A loop leucine, just past a phenylalanine and a glycine, lies at the heart of this site on the target, a Lachnospiraceae transcriptional regulatory protein (C-terminal domain protein). The binder is a 121-residue nanobody, numbered sequentially rather than by an antibody scheme. Every structure and outcome here is a computed view of the interface, not a laboratory measurement.

Target sequence: MVLKRNPEERYMVGELTLYPDRKQVFTGKTEISLTAKEYQLLEYLMRNQGQVLTKENILETIWGVDGQFVVDNTVSVTINRLRRKIEPDGERQGYIQNVFGLGYRIGEKER

Starting nanobody: EVQLVESGGGLVQAGGFLRLSCELRGSISGPVVDAWFRQAPGKEREFVAGMLSSGFYAEFVKGRFTISRDNAKSTVYLQMSSLKPEDTAIYFCARFRLNPSGGIISLRDYWGRGTQVTVSS

A model of the two together, with the target as the first chain:
């Protein structure tokens, strides 16, 4: 019996596509260049698409033990940098949503 | 089966302090995040403080509030100090279950009924 090869793993939100095996991110056909932390944060959000990730979980997951030595707003700054790279200018509700100040969620834009 | 019960609210003068308590009655399997939210009349519910491995806070808290946990009593506390009239709200505790990757499974799971905090000038 011949097993079919699985398609390459990818995560998609709107026009964004993330390929974790290649560590590459595209909007449509255009590759987006991310820092290591921005990539790790985007992957974590996209793996948990639709679910709220608390600021503390993001800090621990992405920065680990080094999170004790970063500034308090490190997560929000990284989110803002990531948004500028993945979302069009002028958009008020992008892919990454702040949920009551508790944390962040990635999903398709609100209508 | 699962119930979160807030207490410790009341009327307090500006600059004063209160300690809110949130007791879990029942049990919740697996890892959770404890949280406090508040809602003032005519405003959206907003996050105040959360507890995972350590406490984390909304920016407006500015060091005035401290979240803590007493596992022996199944109770989470919010110690509030330097209270302002703007802190007047109904305060809700919540406890959300986490999946293995740290995402909140549902924001509807466990909420208390709330306790009123009123800060007079």
């Amino acid at each position: 019996m011949v097993l079919k090869r699985n398609p390459e793993e990818r995560y998609m939100v709107g026009e964004l596509t993330l390929y974790p095996d290649r560590k590459q991110v595209f909007t449509g056909k255009t590759e987006i260049s991310l820092t290591a932390k921005e990539y790790q944060l985007l992957e974590y959000l996209m793996r948990n698409q639709g679910q709220v990730l608390t600021k503390e979980n993001i800090l621990e997951t992405i920065w680990g033990v080094d999170g004790q030595f970063v500034v308090d707003n490190t997560v929000s700054v990284t989110i803002n940098r990531l948004r500028r790279k993945i979302e069009p200018d002028g958009e008020r509700q992008g892919y990454i949503q702040n949920v009551f100040g508790l944390g962040y969620r990635i999903g398709e834009k609100e209508r | 089966e699962v119930q979160l019960v807030e207490s410790g609210g009341g009327l307090v003068q500006a600059g004063g302090f209160l300690r809110l308590s949130c007791e879990l009655r029942g049990s919740i399997s697996g890892p959770v995040v404890d949280a406090w939210f508040r809602q003032a009349p005519g405003k959206e519910r907003e996050f105040v403080a959360g507890m995972l491995s350590s406490g984390f806070y909304a920016e407006f808290v500015k060091g005035r509030f401290t979240i803590s946990r007493d596992n022996a009593k199944s109770t989470v506390y919010l110690q509030m100090s330097s209270l302002k009239p703007e802190d007047t709200a109904i305060y809700f505790c919540a406890r959300f279950r986490l999946n293995p990757s740290g995402g909140i499974i549902s924001l509807r799971d466990y909420w208390g009924r709330g306790t009123q905090v009123t800060v007079s000038s």

That leucine, target L102, is initially surrounded by binder F37 and F47 from the framework, F56 from CDR2, and F96 and I104 from CDR3. CDR3 also hydrogen-bonds to a polar patch that includes target Y44, N48 and Q51. Each variant is made from, and compared with, the running best, at first this starting design.

S101T with L107R, both in CDR3, is predicted to destabilize the complex greatly. Binder S101 hydrogen-bonds to target Y44 and N48, and L107 rests against target V52, but the variant has no reliable placement. A charge beside valine is a plausible problem, though the two replacements cannot be separated.

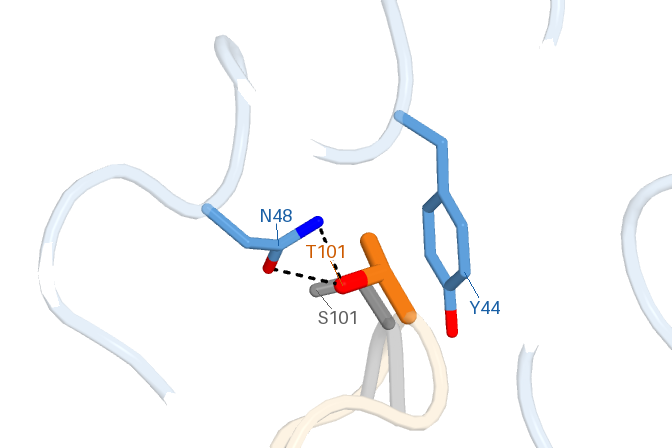
S101T beside target Y44 and N48, with the old side chain gray, the new one orange and target residues blue. Throughout, dashed lines are the polar contacts of just the one model drawn; only those that persist from model to model count as bonds in the text.

L107Y alone gives lower predicted affinity. The tyrosine keeps target V52 and also reaches V99, F100 and L102, while binder F37 loses its contact with target L102. The larger ring may compete with the framework for this hydrophobic surface.

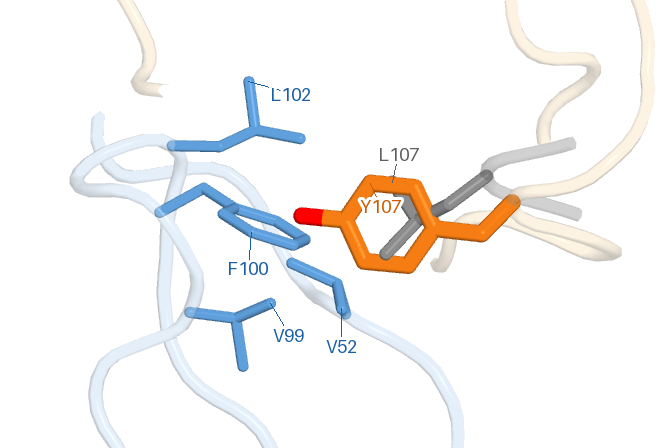
L107Y with target V52, V99, F100 and L102.

Combining Y57F in CDR2 with I105V and L107G in CDR3 lowers predicted affinity sharply. Binder Y57 and I105 only graze target K55 and Q51, respectively, whereas glycine removes the side chain that covers target V52. That loss is the likeliest cause, but the modelled arrangement is too uncertain to confirm it.

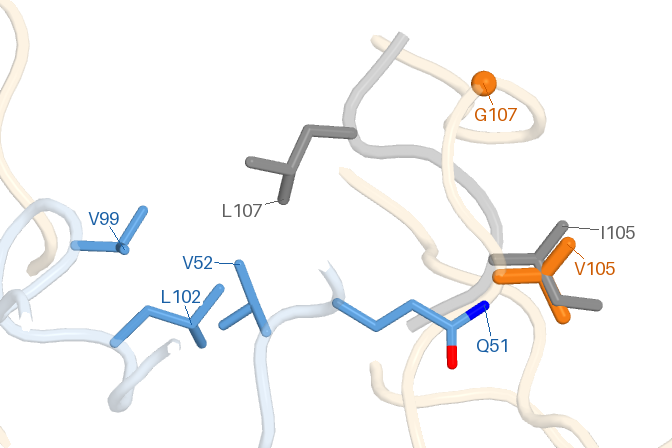
L107G and I105V laid onto the earlier design's pose, with target Q51, V52, V99 and L102.

F56I, L98E and L107F together are predicted to destabilize the complex severely, leaving no dependable pose. The variant removes the ring that spans target T54, E56 and L102, puts a charge near target N57 and enlarges the residue facing target V52. Any of these could contribute.

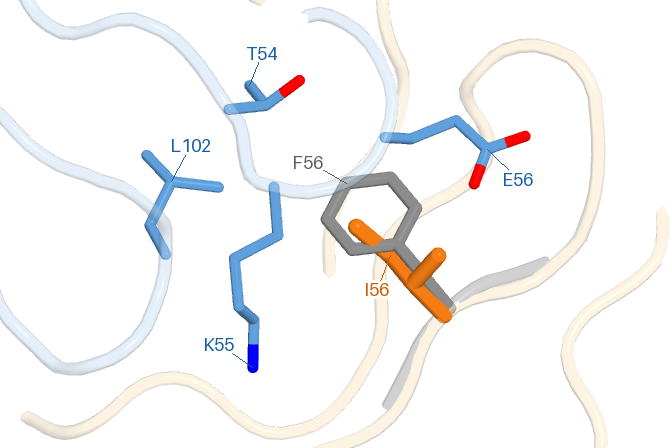
F56I laid onto the earlier design's pose, with target T54, K55, E56 and L102.

I105Y in CDR3 is predicted to stabilize the complex, and this variant becomes the running best. Both isoleucine and tyrosine merely brush target Q51, so the contacts do not explain the gain.

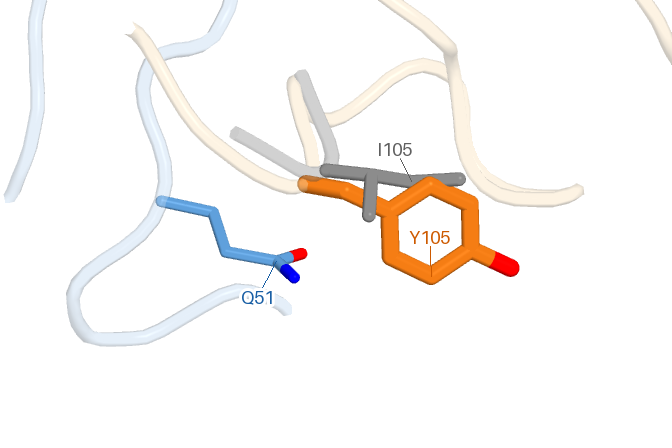
I105Y beside target Q51.

With S53K in CDR2 and Y105H, predicted affinity is lower. The lysine turns a hydrogen bond to target E60 into a salt bridge, and the histidine lies loosely by target G50 and Q51. Binder S54 and S101 also gain hydrogen bonds, to target E56 and N48. These polar contacts may not repay the cost of shedding water, or the loss of tyrosine may matter.

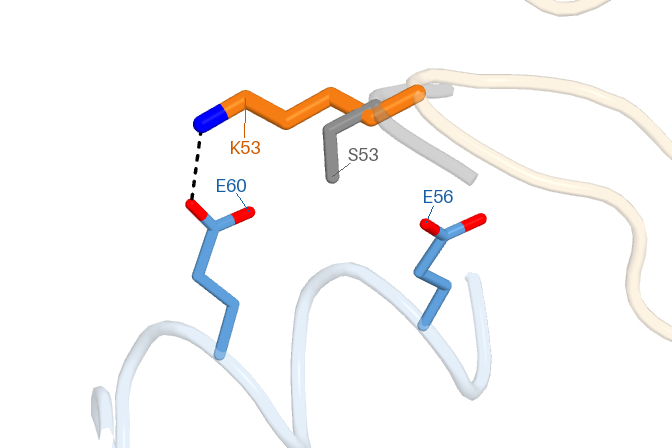
S53K with target E56 and E60.

S101G is predicted to destabilize the complex. The backbone hydrogen bond to target Y44 survives, while binder L107 gains target F100 and binder V33 loses target T54. Glycine may make CDR3 more flexible and so costlier to hold in place.

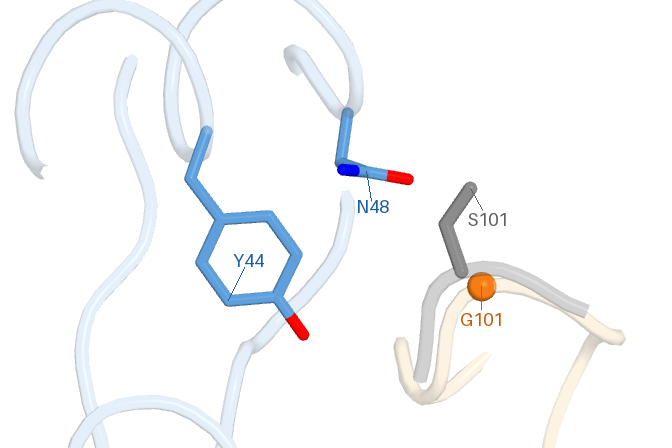
S101G with target Y44 and N48.

Y105E leaves predicted affinity about the same, and the running best keeps its tyrosine. Glutamate skims target Q51 just as lightly, and binder S101 gains a hydrogen bond to target N48. Tolerance of such different side chains fits a position on the rim of the interface.

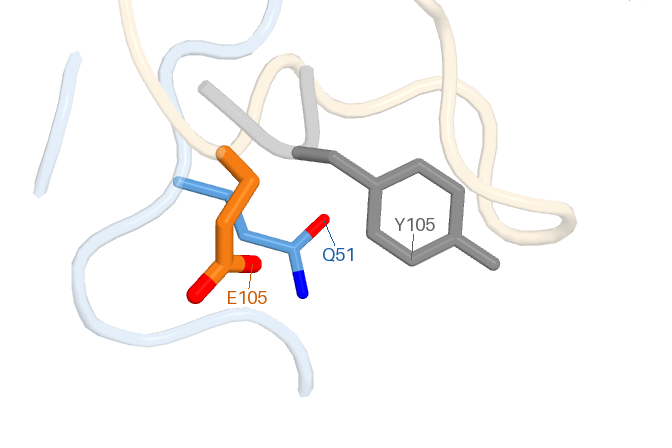
Y105E beside target Q51.

Predicted affinity is far lower for F56L paired with N99L in CDR3. Binder F56 covers target T54, E56 and L102, and the N99 amide hydrogen-bonds to target N48 and Q51, which a leucine side chain cannot do. Both packing and polar anchoring probably suffer, although the variant cannot be placed with confidence.

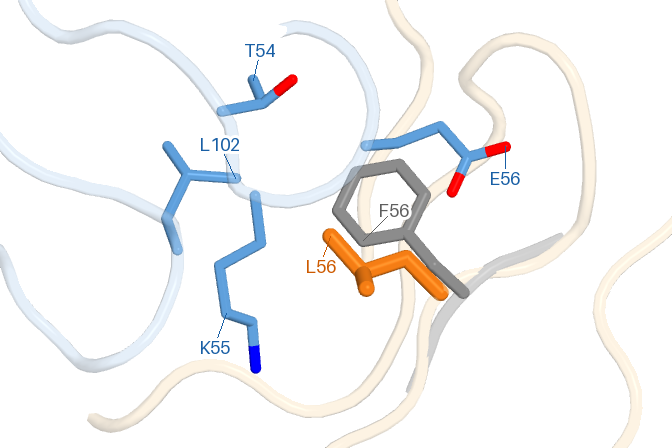
F56L laid onto the earlier design's pose, with target T54, K55, E56 and L102.

L52N in CDR2, with F96I and G103D in CDR3, is predicted to destabilize the complex greatly. In the running best, L52 leans on target E56, F96 meets target L102, and G103 lies close to target N48, Q51, V52 and L53. Weaker packing or a crowded aspartate could be responsible, but there is no trustworthy pose to decide between them.

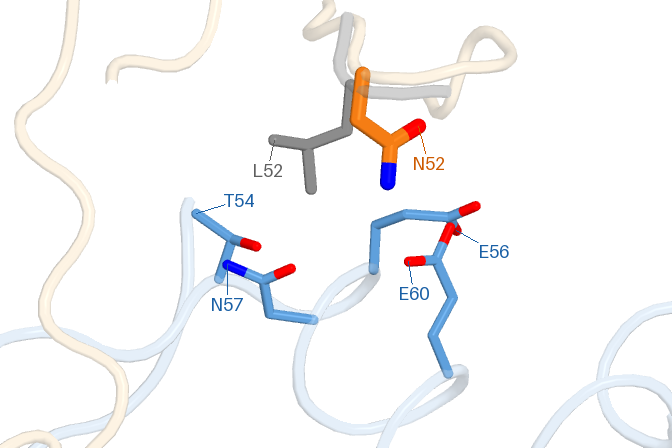
L52N laid onto the earlier design's pose, with target T54, E56, N57 and E60.

V33L in CDR1 with Y105S gives higher predicted affinity, and both are carried forward. The longer leucine shifts from target T54 to L102, while serine stays at the margin by target G50 and Q51. Binder N99 and S101 gain contacts with target Q51, whereas binder S53, F96 and S101 lose theirs with target E60, L102 and Y44, respectively. Leucine packing against leucine is an attractive explanation, but neither replacement is tested alone.

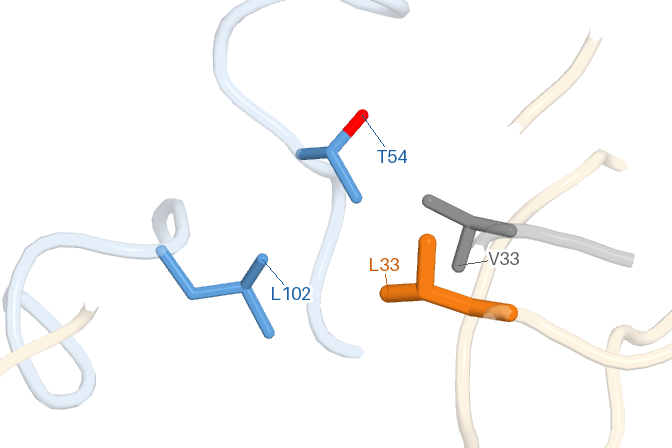
V33L with target T54 and L102.

F56L by itself lowers predicted affinity. Leucine still meets target T54 and E56 but no longer reaches L102. Binder F37 also loses target L102, and binder L52 loses target E56, suggesting that the phenyl ring both bridges the site and supports its neighbours.

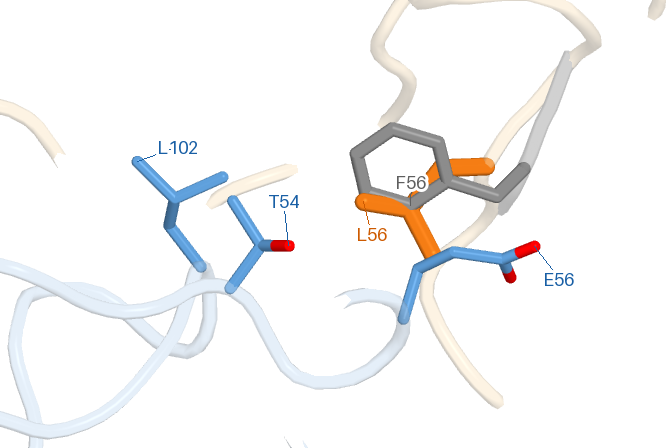
F56L with target T54, E56 and L102.

L107F is predicted to destabilize the complex. The ring retains target V52 and V99 and adds L102, so lost contact is not the explanation. As with tyrosine here, a rigid aromatic side chain may fit poorly even while touching more of the target.

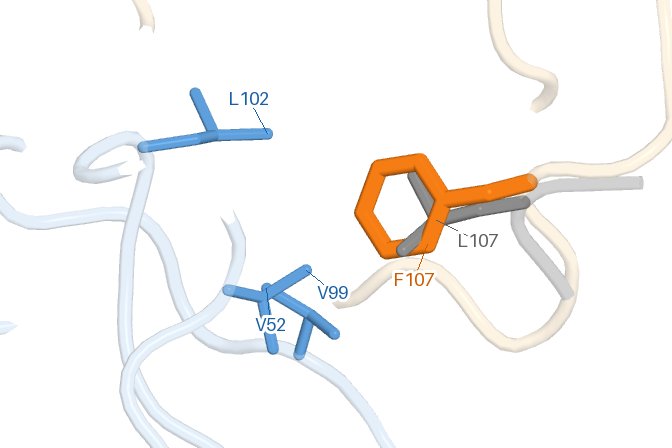
L107F with target V52, V99 and L102.

When S101N accompanies L107F, predicted affinity is lower than for the running best. Asparagine keeps the hydrogen bond to target Q51 and adds bonds to N48 and N57, while phenylalanine spreads across target V52, V99, F100 and L102. However, binder L52 and N99 lose their packing against target E56 and Q51, so the local gains may come at the expense of fit elsewhere.

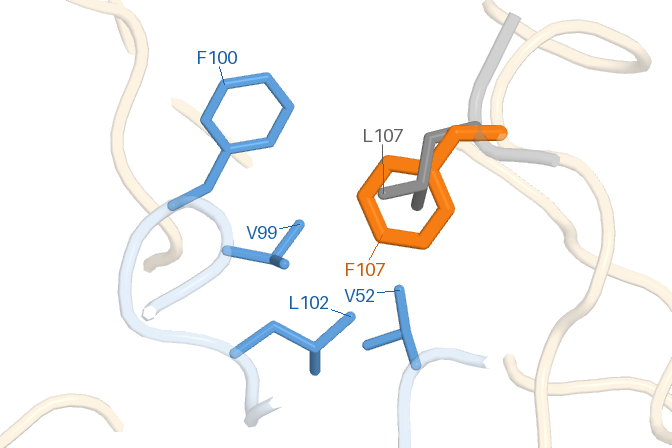
L107F with target V52, V99, F100 and L102.

G103Q in CDR3 is predicted to destabilize the complex. Where glycine makes only glancing contact, glutamine presses against target N48, Q51 and L53 and hydrogen-bonds to N48. Target Q51 gains a bond to binder S105 but loses its packing with N99 and its bond to S101. A side chain here seems to displace other parts of the loop.

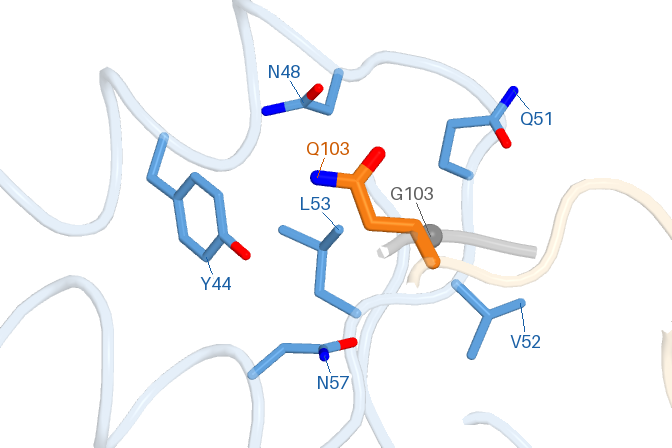
G103Q with target Y44, N48, Q51, V52, L53 and N57.

The CDR3 replacements S101E, L107M and R108T are together predicted to stabilize the complex, and all enter the running best. Glutamate trades the serine's bond to target Q51 for a salt bridge with target R47, a hydrogen bond to N48, packing against both, and a backbone bond to Y44. Methionine leaves target V52 and lies along V99, F100 and L102, perhaps adapting where a ring cannot. Neither residue at 108 has a lasting target contact. This variant alone cannot apportion the gain.

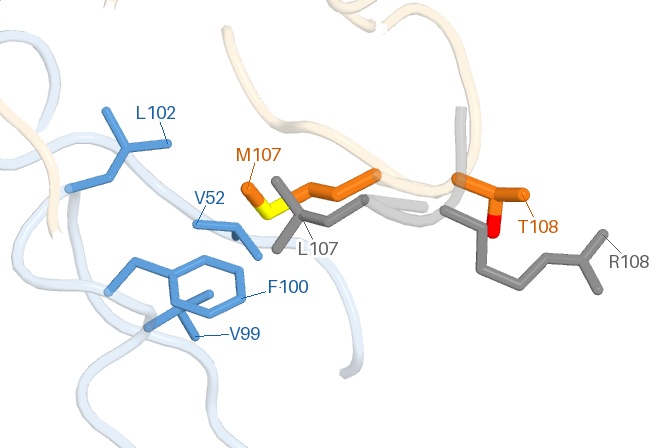
L107M and R108T with target V52, V99, F100 and L102.

With I104T in CDR3, predicted affinity is far lower. The main-chain hydrogen bond to target V52 persists, while binder M107 loses target L102 and binder W111 gains target F100. These small shifts hardly account for so large a drop. One possibility is that isoleucine supports the hydrophobic cluster in a way that smaller, polar threonine cannot.

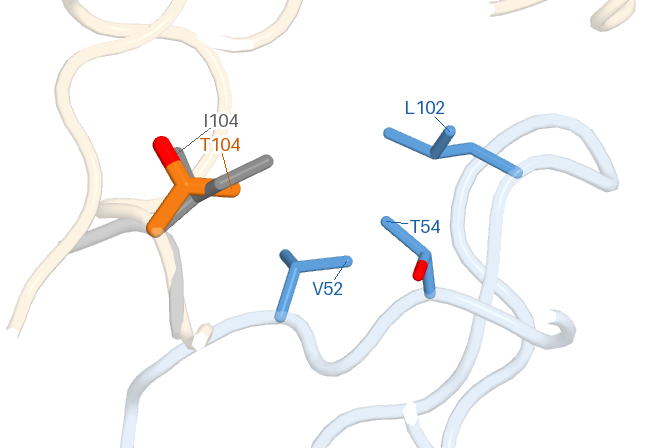
I104T with target V52, T54 and L102.

E101Q is predicted to destabilize the complex. Glutamine is almost the same size but neutral, and it only brushes target Y44 and N48, without the hydrogen bonds or the salt bridge to target R47. This suggests that the negative charge holds the longer side chain against the polar patch.

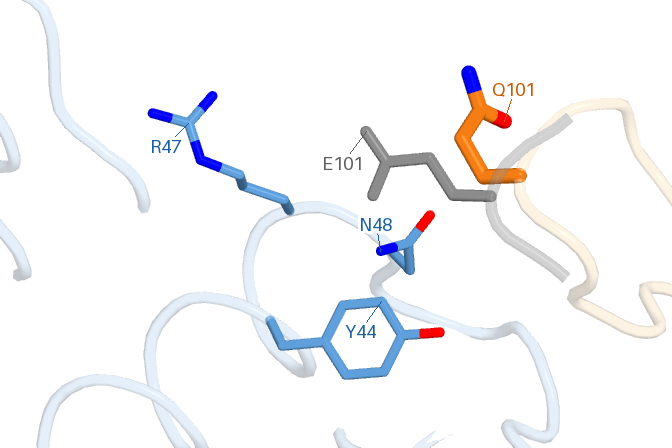
E101Q with target Y44, R47 and N48.

E59M in CDR2 leaves predicted affinity essentially unchanged and is not kept. Glutamate sits at the edge of target D72 and N73, and methionine settles against N73. Added packing at this polar periphery appears to be worth little.

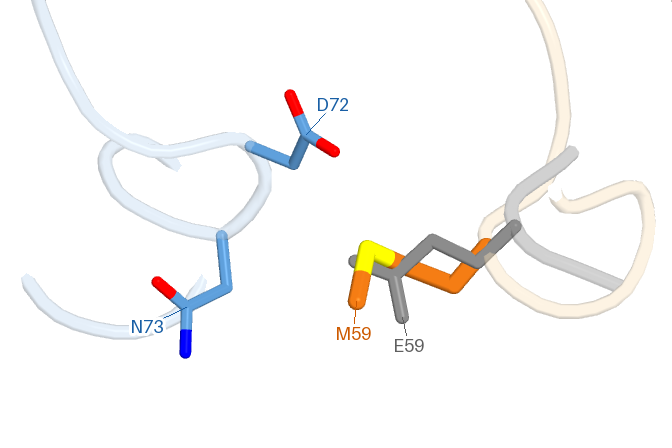
E59M with target D72 and N73.

The best design overall carries V33L, S101E, I105S, L107M and R108T. Its predicted affinity is far higher than that of the start, and its interface is modelled with confidence.

Final nanobody: EVQLVESGGGLVQAGGFLRLSCELRGSISGPVLDAWFRQAPGKEREFVAGMLSSGFYAEFVKGRFTISRDNAKSTVYLQMSSLKPEDTAIYFCARFRLNPEGGISSMTDYWGRGTQVTVSS

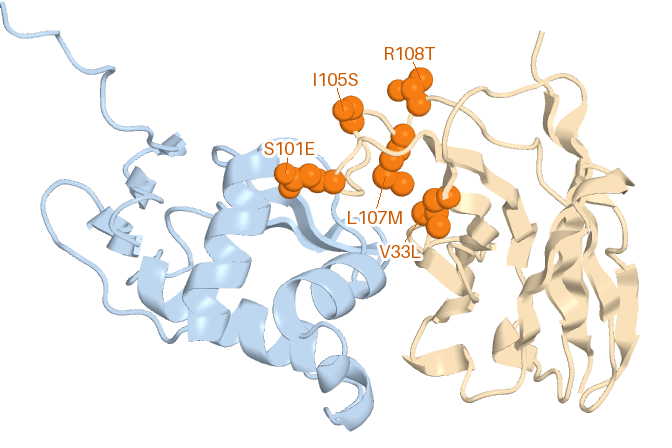
The whole final complex, with the target pale blue, the binder pale orange and side chains that differ from the start as orange spheres.

The predictions favor a binder that wraps the target's V99 to L102 segment in hydrophobic side chains. Binder L33, F37, F47, F56 and M107 converge on target L102, while binder R45 lies against target F100 and F47 pairs with its backbone. Position 56 does better with phenylalanine than leucine, and position 104, whose backbone pairs with target V52, does much better with isoleucine than threonine. Position 107 suits a non-aromatic hydrophobic chain, leucine or methionine.

On the polar side, the predictions favor glutamate at binder 101, facing target R47 and N48, and glycine at 103. The best design also keeps binder N99 bonded to target Q51, G102 bonded to target N57 and L52 against target E56, though none is tested alone. Binder positions 59 and 105 are peripheral and more forgiving. The changes to avoid are rings at 107, bulk at 103, a small polar residue at 104, and loss of the ring at 56 or the charge at 101. Extra contacts alone are a poor guide here, since several variants that add them are predicted to bind more weakly.